# Minibinder design against a Myxococcales macro domain-containing protein

The target is a macro domain-containing protein from Myxococcales.

Target sequence: MPTTFVKGDLFEDTKDVPSPRAFAFAADCSGAMDKGIAVAFKKRWPAFAEAYRARAEAGKMQLGDVFMWRDGDVVVYALGIQHGEKKAKVSTLARALETMATRAEGDGVTRITLPRIGAGKGGIDPARVKRVLVETGVVSPVALVVFEQFVRRAPAP

Starting binder: SIEDADEEDAAEEEEELRNAPPSQRELFRLVMKWRRILRRLVNAYLAVVARYGPHSPESIAALAELKRQAAPLTRVYHRKKRRIARRRARA

Co-folded model of the target and the binder:
Amino acid sequence: MPTTFVKGDLFEDTKDVPSPRAFAFAADCSGAMDKGIAVAFKKRWPAFAEAYRARAEAGKMQLGDVFMWRDGDVVVYALGIQHGEKKAKVSTLARALETMATRAEGDGVTRITLPRIGAGKGGIDPARVKRVLVETGVVSPVALVVFEQFVRRAPAP
Amino acid sequence: SIEDADEEDAAEEEEELRNAPPSQRELFRLVMKWRRILRRLVNAYLAVVARYGPHSPESIAALAELKRQAAPLTRVYHRKKRRIARRRARA
Repeated sequence: MPTTFVKGDLFEDTKDVPSPRAFAFAADCSGAMDKGIAVAFKKRWPAFAEAYRARAEAGKMQLGDVFMWRDGDVVVYALGIQHGEKKAKVSTLARALETMATRAEGDGVTRITLPRIGAGKGGIDPARVKRVLVETGVVSPVALVVFEQFVRRAPAP
Repeated sequence: SIEDADEEDAAEEEEELRNAPPSQRELFRLVMKWRRILRRLVNAYLAVVARYGPHSPESIAALAELKRQAAPLTRVYHRKKRRIARRRARA
């Protein structure tokens, strides 16, 4: 499936996606979820954040690893791509994405929603990220939907 | 540019292989070979998309060709990756 790139709020604009609603994000292998989009994932799914932290503290999150968590009709994939302030590598992202896509077939997941990956310090060049996301989508039956711009929606009047 | 991104990818891959623990070098080399071929196929597709737009007949045909070429390559990659994993589990 060709990867799609969209604008909007990945949480609010996907409420009507058929079950299971799957999300993925670039995670720090330390288990920290105190920066960037990880904060929003932690606030929305505190049980996921607790499980991920425990796995990372047990030493079970290495670069390229993927942690899957499920609660009802929601699935979350943490992609082990970051390690503190070190520059993230495209090769690590590629391996994590391939692992996630393979896992998703067994998980009954046909669509994964992702935020923009690689923004900020130690991030990956956006052109390289976009190419790896396209590569993954081409070789996988799982549809990747990438929200290039996380724009929080204003509350309705 | 695409050329700059390809150069960065290649340099990063070579460094990662040089620094890989011996137990991971075979896997890293396999992934590098697979990604380099896949990257060339995707670059060709993206060039068509940039020229004709993502919904053009040209881009639809290019995507179909990309999938046709990538499928057997990816099957061989997964088979080899699984073989490496099995050897390591037995060691």

All structures and binding effects described here are computed predictions; none are measured.

## 1. Positions 9 and 55

The starting binder, the first template, takes glutamate in place of Asp9 and asparagine in place of His55. Asp9, in helix 1, forms salt bridges with target Arg128 and Arg131; His55, in a loop, has no lasting contact.

The short version for this pair: likely no change in binding. Glu9 keeps the Arg131 bridge and trades Arg128 for contact with target Val90, apparently an even exchange. Asn55 stays off the target. The template is unchanged.

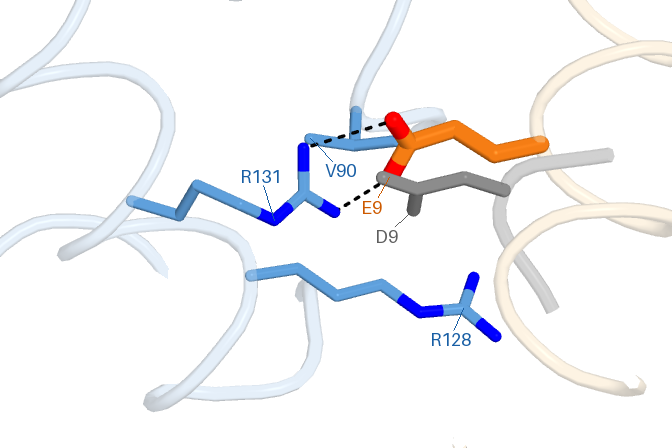
Glutamate (orange) in place of Asp9 (gray), with target Val90, Arg128 and Arg131 (blue). Dashes in these pictures mark polar contacts in a single prediction; a bond that most other predictions lack is treated as absent in the text.

## 2. Positions 9 and 70

This design has glutamate in place of Asp9 again, with valine in place of Ala70. Ala70, in helix 3, only grazes target Val138 and Val139.

Predicted effect on affinity: beneficial. Val70 settles against both valines, and Glu9 behaves as before. Since Glu9 brought no gain in design 1, the likelier cause is Val70 filling out a hydrophobic contact. Both mutations enter the template.

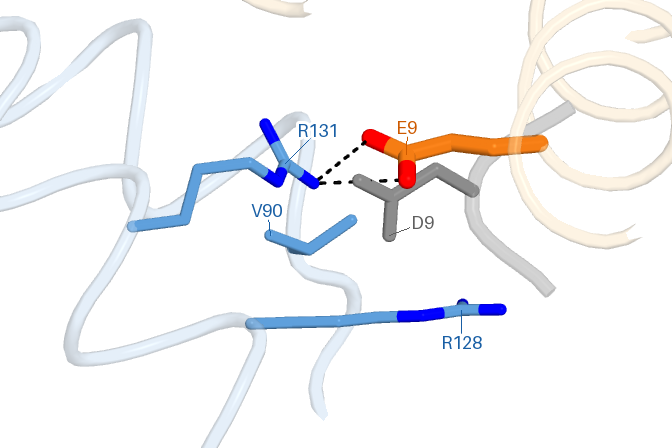
Glutamate in place of Asp9, with target Val90, Arg128 and Arg131.

## 3. Position 74

The mutation is lysine in place of Thr74, a helix 3 residue that lightly brushes target Val139.

Against the target, this variant is predicted to perform worse than the template. Lys74 hydrogen-bonds to the backbone of Val139, but binder Glu9 loses its salt bridge and binder Val42 leaves target Val134. A long, charged side chain may fit poorly beside this nonpolar patch. The template stays.

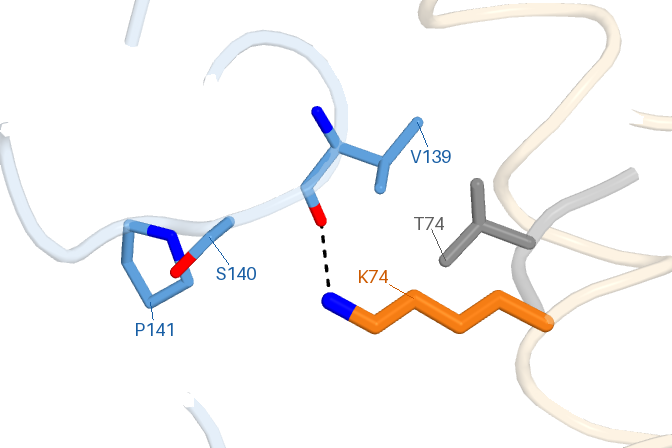
Lysine in place of Thr74, with target Val139, Ser140 and Pro141.

## 4. Positions 34 and 42

Helix 2 receives methionine in place of Trp34 and lysine in place of Val42. Trp34 rests against target Val139, and Val42 against target Val134 and Glu135.

The modelled interaction loses a great deal of strength against the template. Met34 still reaches Val139, but Lys42 gives up the valine's contacts and only skims target Arg131. A positive charge in a tightly packed spot near that arginine is the likelier problem, though the mutations are not separated. Neither is kept.

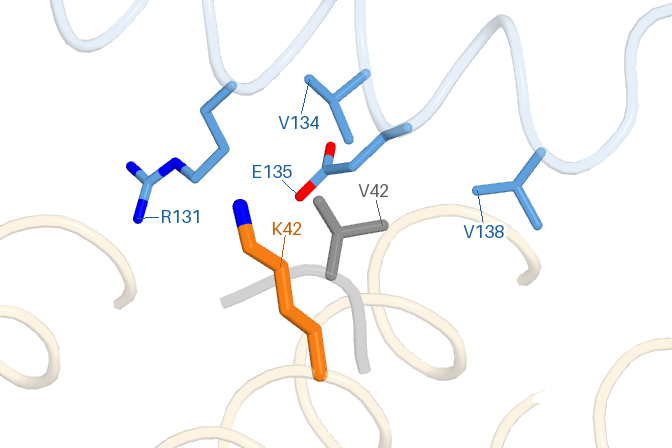
Lysine in place of Val42, with target Arg131, Val134, Glu135 and Val138.

## 5. Position 42

Here the only mutation is asparagine in place of Val42, the residue lying against target Val134 and Glu135.

The short version for asparagine: likely much worse binding. Asn42 touches Glu135 but not Val134. Nearby, binder Tyr45 also loses Val134, and binder Leu38 and Arg39 lose Glu135. The side chains are similar in size, so valine's nonpolar surface and shape probably hold this region together. Val42 stays.

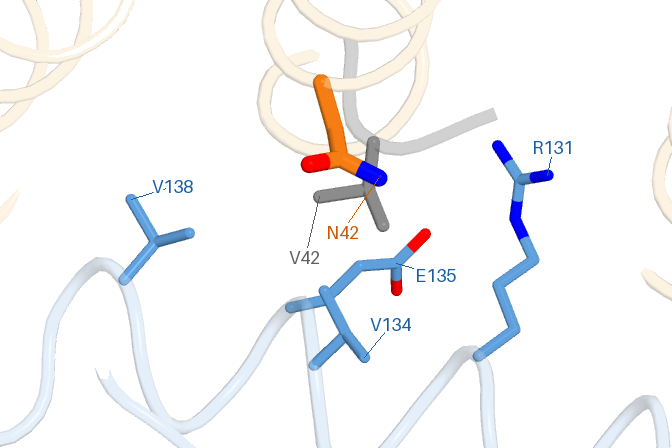
Asparagine in place of Val42, with target Arg131, Val134, Glu135 and Val138.

## 6. Positions 9 and 67

Two charges are reversed, with arginine in place of Glu9 and glutamate in place of Lys67. Glu9 touches target Val90 and pairs with target Arg131; Lys67, in helix 3, grazes target Pro2 and Val138.

Effect on affinity: none expected. Arg9 keeps Val90 and pairs with target Glu135, which may offset its closeness to the like-charged Arg131. Glu67 remains marginal. With both charges within reach, position 9 seems to accept either sign. The template is unchanged.

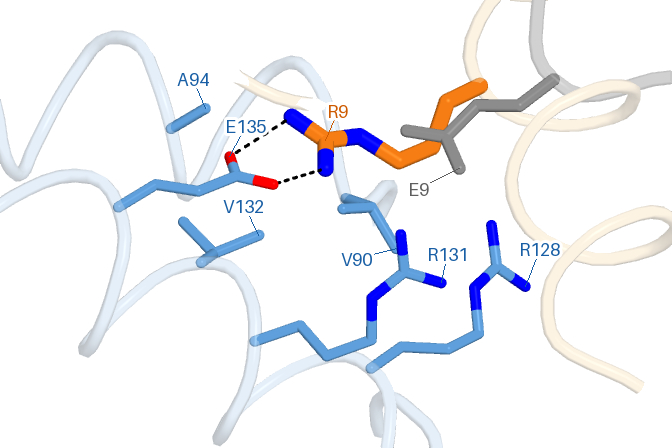
Arginine in place of Glu9, with target Val90, Arg128, Arg131 and Glu135 among the residues shown.

## 7. Position 28

This design puts tyrosine in place of Phe28, a helix 2 residue in faint contact with target Arg95.

Against the target, the tyrosine variant is predicted to perform better than the template. Tyr28 makes no lasting contact with the target, so the contacts do not explain the gain. The mutation joins the template.

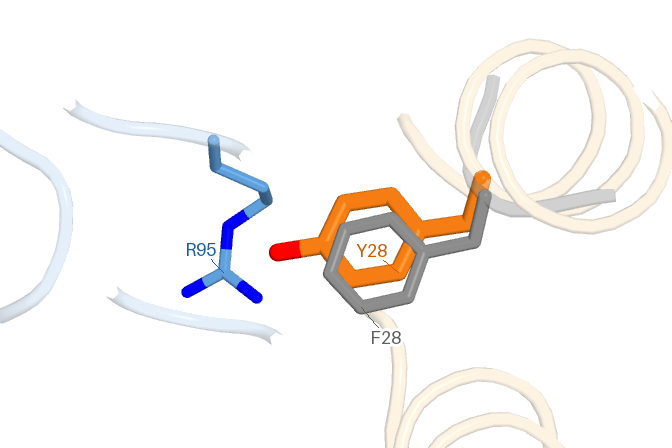
Tyrosine in place of Phe28, with target Arg95.

## 8. Positions 45 and 46

Helix 2 takes isoleucine in place of both Tyr45 and Leu46. Tyr45 lies against target Val134, and Leu46 against target Arg131.

The computed interaction is far weaker than the template's. Neither isoleucine holds a contact, and binder Leu63 and Val70 lose target Pro2 and Val139, respectively. Hydrophobicity alone seems insufficient: isoleucine branches near the backbone and may lack the necessary reach. Both mutations are dropped.

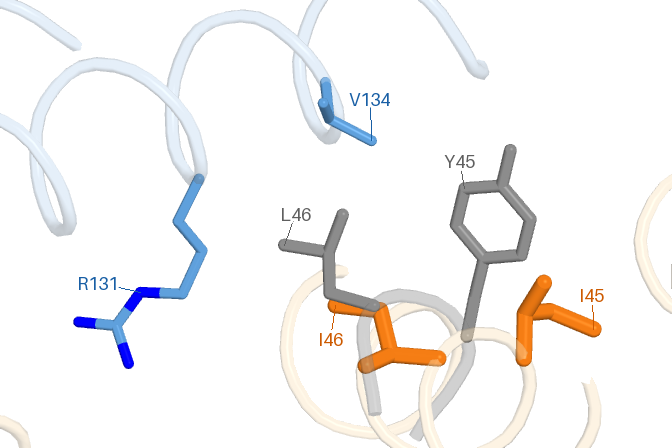
Isoleucine in place of Tyr45 and Leu46, with target Arg131 and Val134.

## 9. Positions 43 and 46

The mutations are tyrosine in place of Asn43 and aspartate in place of Leu46, both in helix 2. Asn43 grazes target Arg131, while Leu46 rests against it.

The short version for these mutations: likely much worse binding. Neither new residue engages the target, and binder Trp34 and Tyr45 lose their valine partners. Asp46 forms no salt bridge with Arg131, suggesting that leucine's fit matters more than an opposite charge, although Tyr43 may share the blame. The template stays.

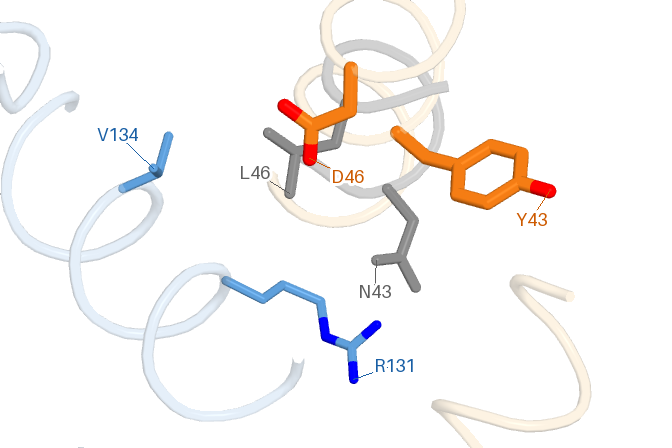
Tyrosine in place of Asn43 and aspartate in place of Leu46, with target Arg131 and Val134.

## 10. Positions 16 and 20

This design has glycine in place of Glu16 and serine in place of Ala20. Glu16, in helix 1, hydrogen-bonds to target Ser91 and forms a salt bridge with target Arg95. Ala20, in a loop, has no lasting contact.

Predicted effect on affinity: detrimental. Neither new residue engages the target, and binder Glu8 and Glu9 lose their salt bridges. Glycine probably removes an anchor and may also loosen the helix. Neither mutation is kept.

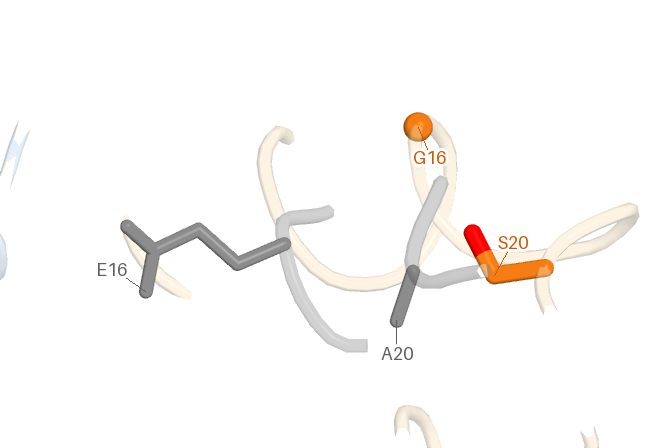
Glycine in place of Glu16 and serine in place of Ala20, with the old binder overlaid on the new pose and no target residue near enough to draw.

## 11. Positions 45 and 77

The template receives lysine in place of Tyr45 and phenylalanine in place of Tyr77. Tyr45 covers target Val134; Tyr77, in helix 3, leans on target Glu98 and hydrogen-bonds to it.

Against the target, this variant is expected to perform far worse than the template. Lys45 makes no lasting contact, and Phe77, lacking the hydroxyl, only brushes Glu98. Either loss could account for the drop. Both tyrosines stay.

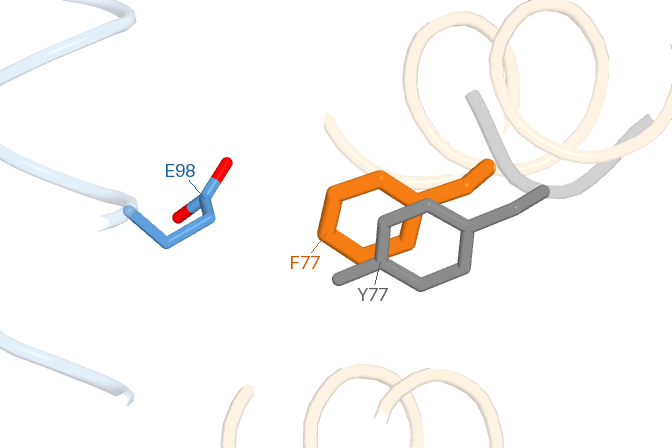
Phenylalanine in place of Tyr77, with target Glu98.

## 12. Positions 31 and 73

The mutations are arginine in place of Val31, in helix 2, and alanine in place of Leu73, in helix 3. Neither original residue has a lasting target contact.

The modelled interaction gains strength over the template. Arg31 forms a salt bridge with target Glu98 and lies along target Arg95 despite their shared charge. Ala73 stays off the target, but its neighbor Thr74 now sits against target Val139. The new bridge is a plausible cause, though Ala73 may contribute. Both mutations enter the template.

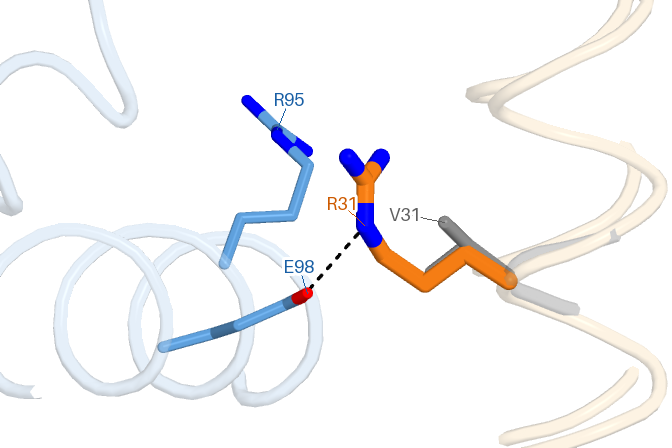
Arginine in place of Val31, with target Arg95 and Glu98.

## 13. Positions 9 and 28

This design has leucine in place of Glu9 and asparagine in place of Tyr28. Glu9 contacts target Val90 and Arg131; Tyr28 at most grazes target Arg95.

The short version for this combination: likely much worse binding. Leu9 keeps Val90 but cannot form the Arg131 salt bridge. Asn28 makes no contact, and nearby binder Arg31 leaves Arg95. Losing the charge at 9, the ring at 28, or both may be responsible. The template stays.

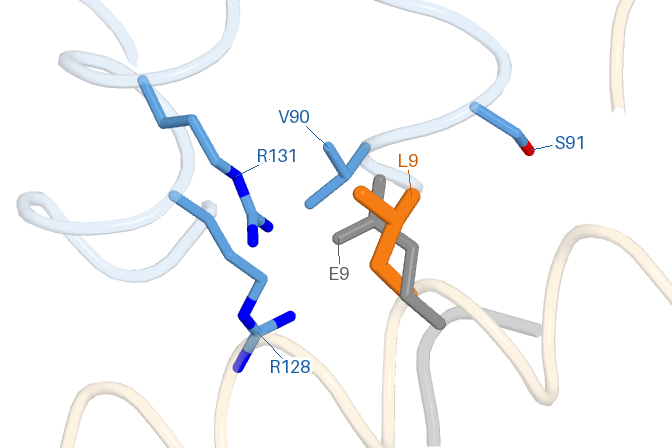
Leucine in place of Glu9, with target Val90, Ser91, Arg128 and Arg131.

## 14. Positions 13 and 81

The mutations are glutamine in place of Glu13 and leucine in place of Lys81. Glu13, in helix 1, brushes target Ser91; Lys81, in helix 3, pairs with target Glu98.

Predicted effect on affinity: strongly detrimental. Gln13 brushes Ser91 as before, while Leu81 makes no contact. The missing Glu98 salt bridge is the most direct explanation, although binder Glu15 also loses its bridge to target Lys89. Neither mutation is kept.

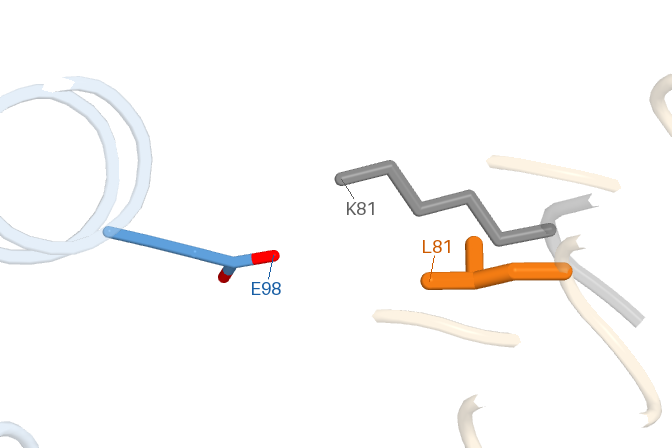
Leucine in place of Lys81, with target Glu98.

## 15. Positions 31 and 46

This design puts lysine in place of both Arg31 and Leu46. Arg31 contacts target Arg95 and Glu98, and Leu46 rests against target Arg131.

Against the target, the variant is predicted to perform far worse than the template. Lys31 only skims Glu98, perhaps because it is shorter than arginine and lacks its broad guanidinium group. Lys46 makes no contact and may be repelled by Arg131. Their effects cannot be separated, and both are dropped.

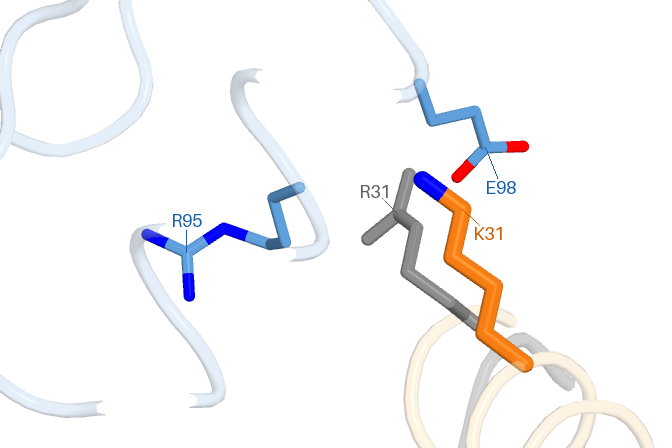
Lysine in place of Arg31, with target Arg95 and Glu98.

## 16. Positions 35 and 42

Helix 2 takes tyrosine in place of Arg35 and isoleucine in place of Val42. Arg35 touches target Ala94 and lies near the like-charged target Arg131. Val42 nestles against target Arg131, Val134 and Glu135.

The computed interaction loses much of the template's strength. Tyr35 keeps Ala94 and hydrogen-bonds to Glu135, while Ile42 keeps Val134 and Glu135 but not Arg131. Binder Arg39, Tyr45 and Thr74 also lose contacts, so added bulk may be displacing the helices. The template stays.

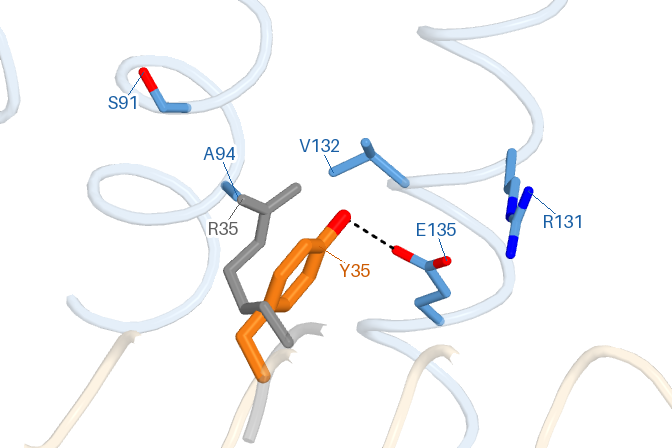
Tyrosine in place of Arg35, with target Ala94, Arg131 and Glu135 among the residues shown.

## 17. Position 9

The mutation is tyrosine in place of Glu9, which touches target Val90 and pairs with target Arg131.

The short version for tyrosine: likely worse binding. Tyr9 spreads across target Val90, Ser91 and Val132, but its position's salt bridge is gone, as is the one between binder Arg31 and target Glu98. Extra surface apparently does not replace a charge here. Glu9 stays.

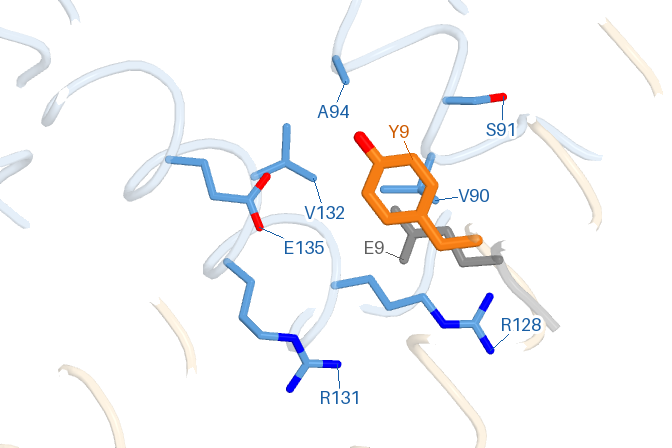
Tyrosine in place of Glu9, with target Val90, Ser91, Arg131 and Val132 among the residues shown.

## What the predictions favor

The best binder is design 12, which carries Glu9, Tyr28, Arg31, Val70 and Ala73. It is predicted to bind far better than the starting binder, with a confidently modelled interface.

Final binder: SIEDADEEEAAEEEEELRNAPPSQRELYRLRMKWRRILRRLVNAYLAVVARYGPHSPESIAALAELKRQVAPATRVYHRKKRRIARRRARA

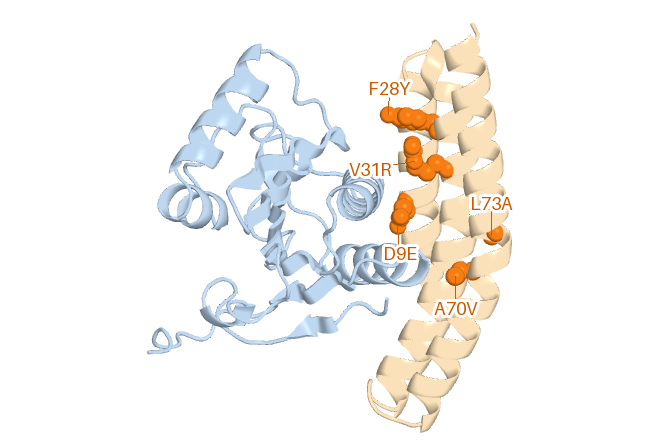
The final complex, with the target pale blue, the binder pale orange and side chains that differ from the start as orange spheres.

The predictions favor close nonpolar packing over target Val134, Val138 and Val139, supplied by binder Trp34, Leu38, Val42, Tyr45, Leu66, Val70 and Thr74, with Leu46 against target Arg131. Valine at 42 has the clearest support, since asparagine alone is very costly. Every design replacing Tyr45 or Leu46 also falls sharply, though always with a second mutation.

Around this patch, the models favor charged and polar partners. Binder Arg31, Tyr77 and Lys81 converge on target Glu98, while the glutamates of helix 1 meet target Lys89, Arg95, Arg128 and Arg131. Position 9 appears to take either charge, and tyrosine is preferred to phenylalanine at 28 for reasons the contacts do not reveal.

The predictions argue against lysine at 74, polar residues at 42, added bulk at 35 and 42 together, and trading the salt bridges at 9, 16 or 81 for uncharged residues.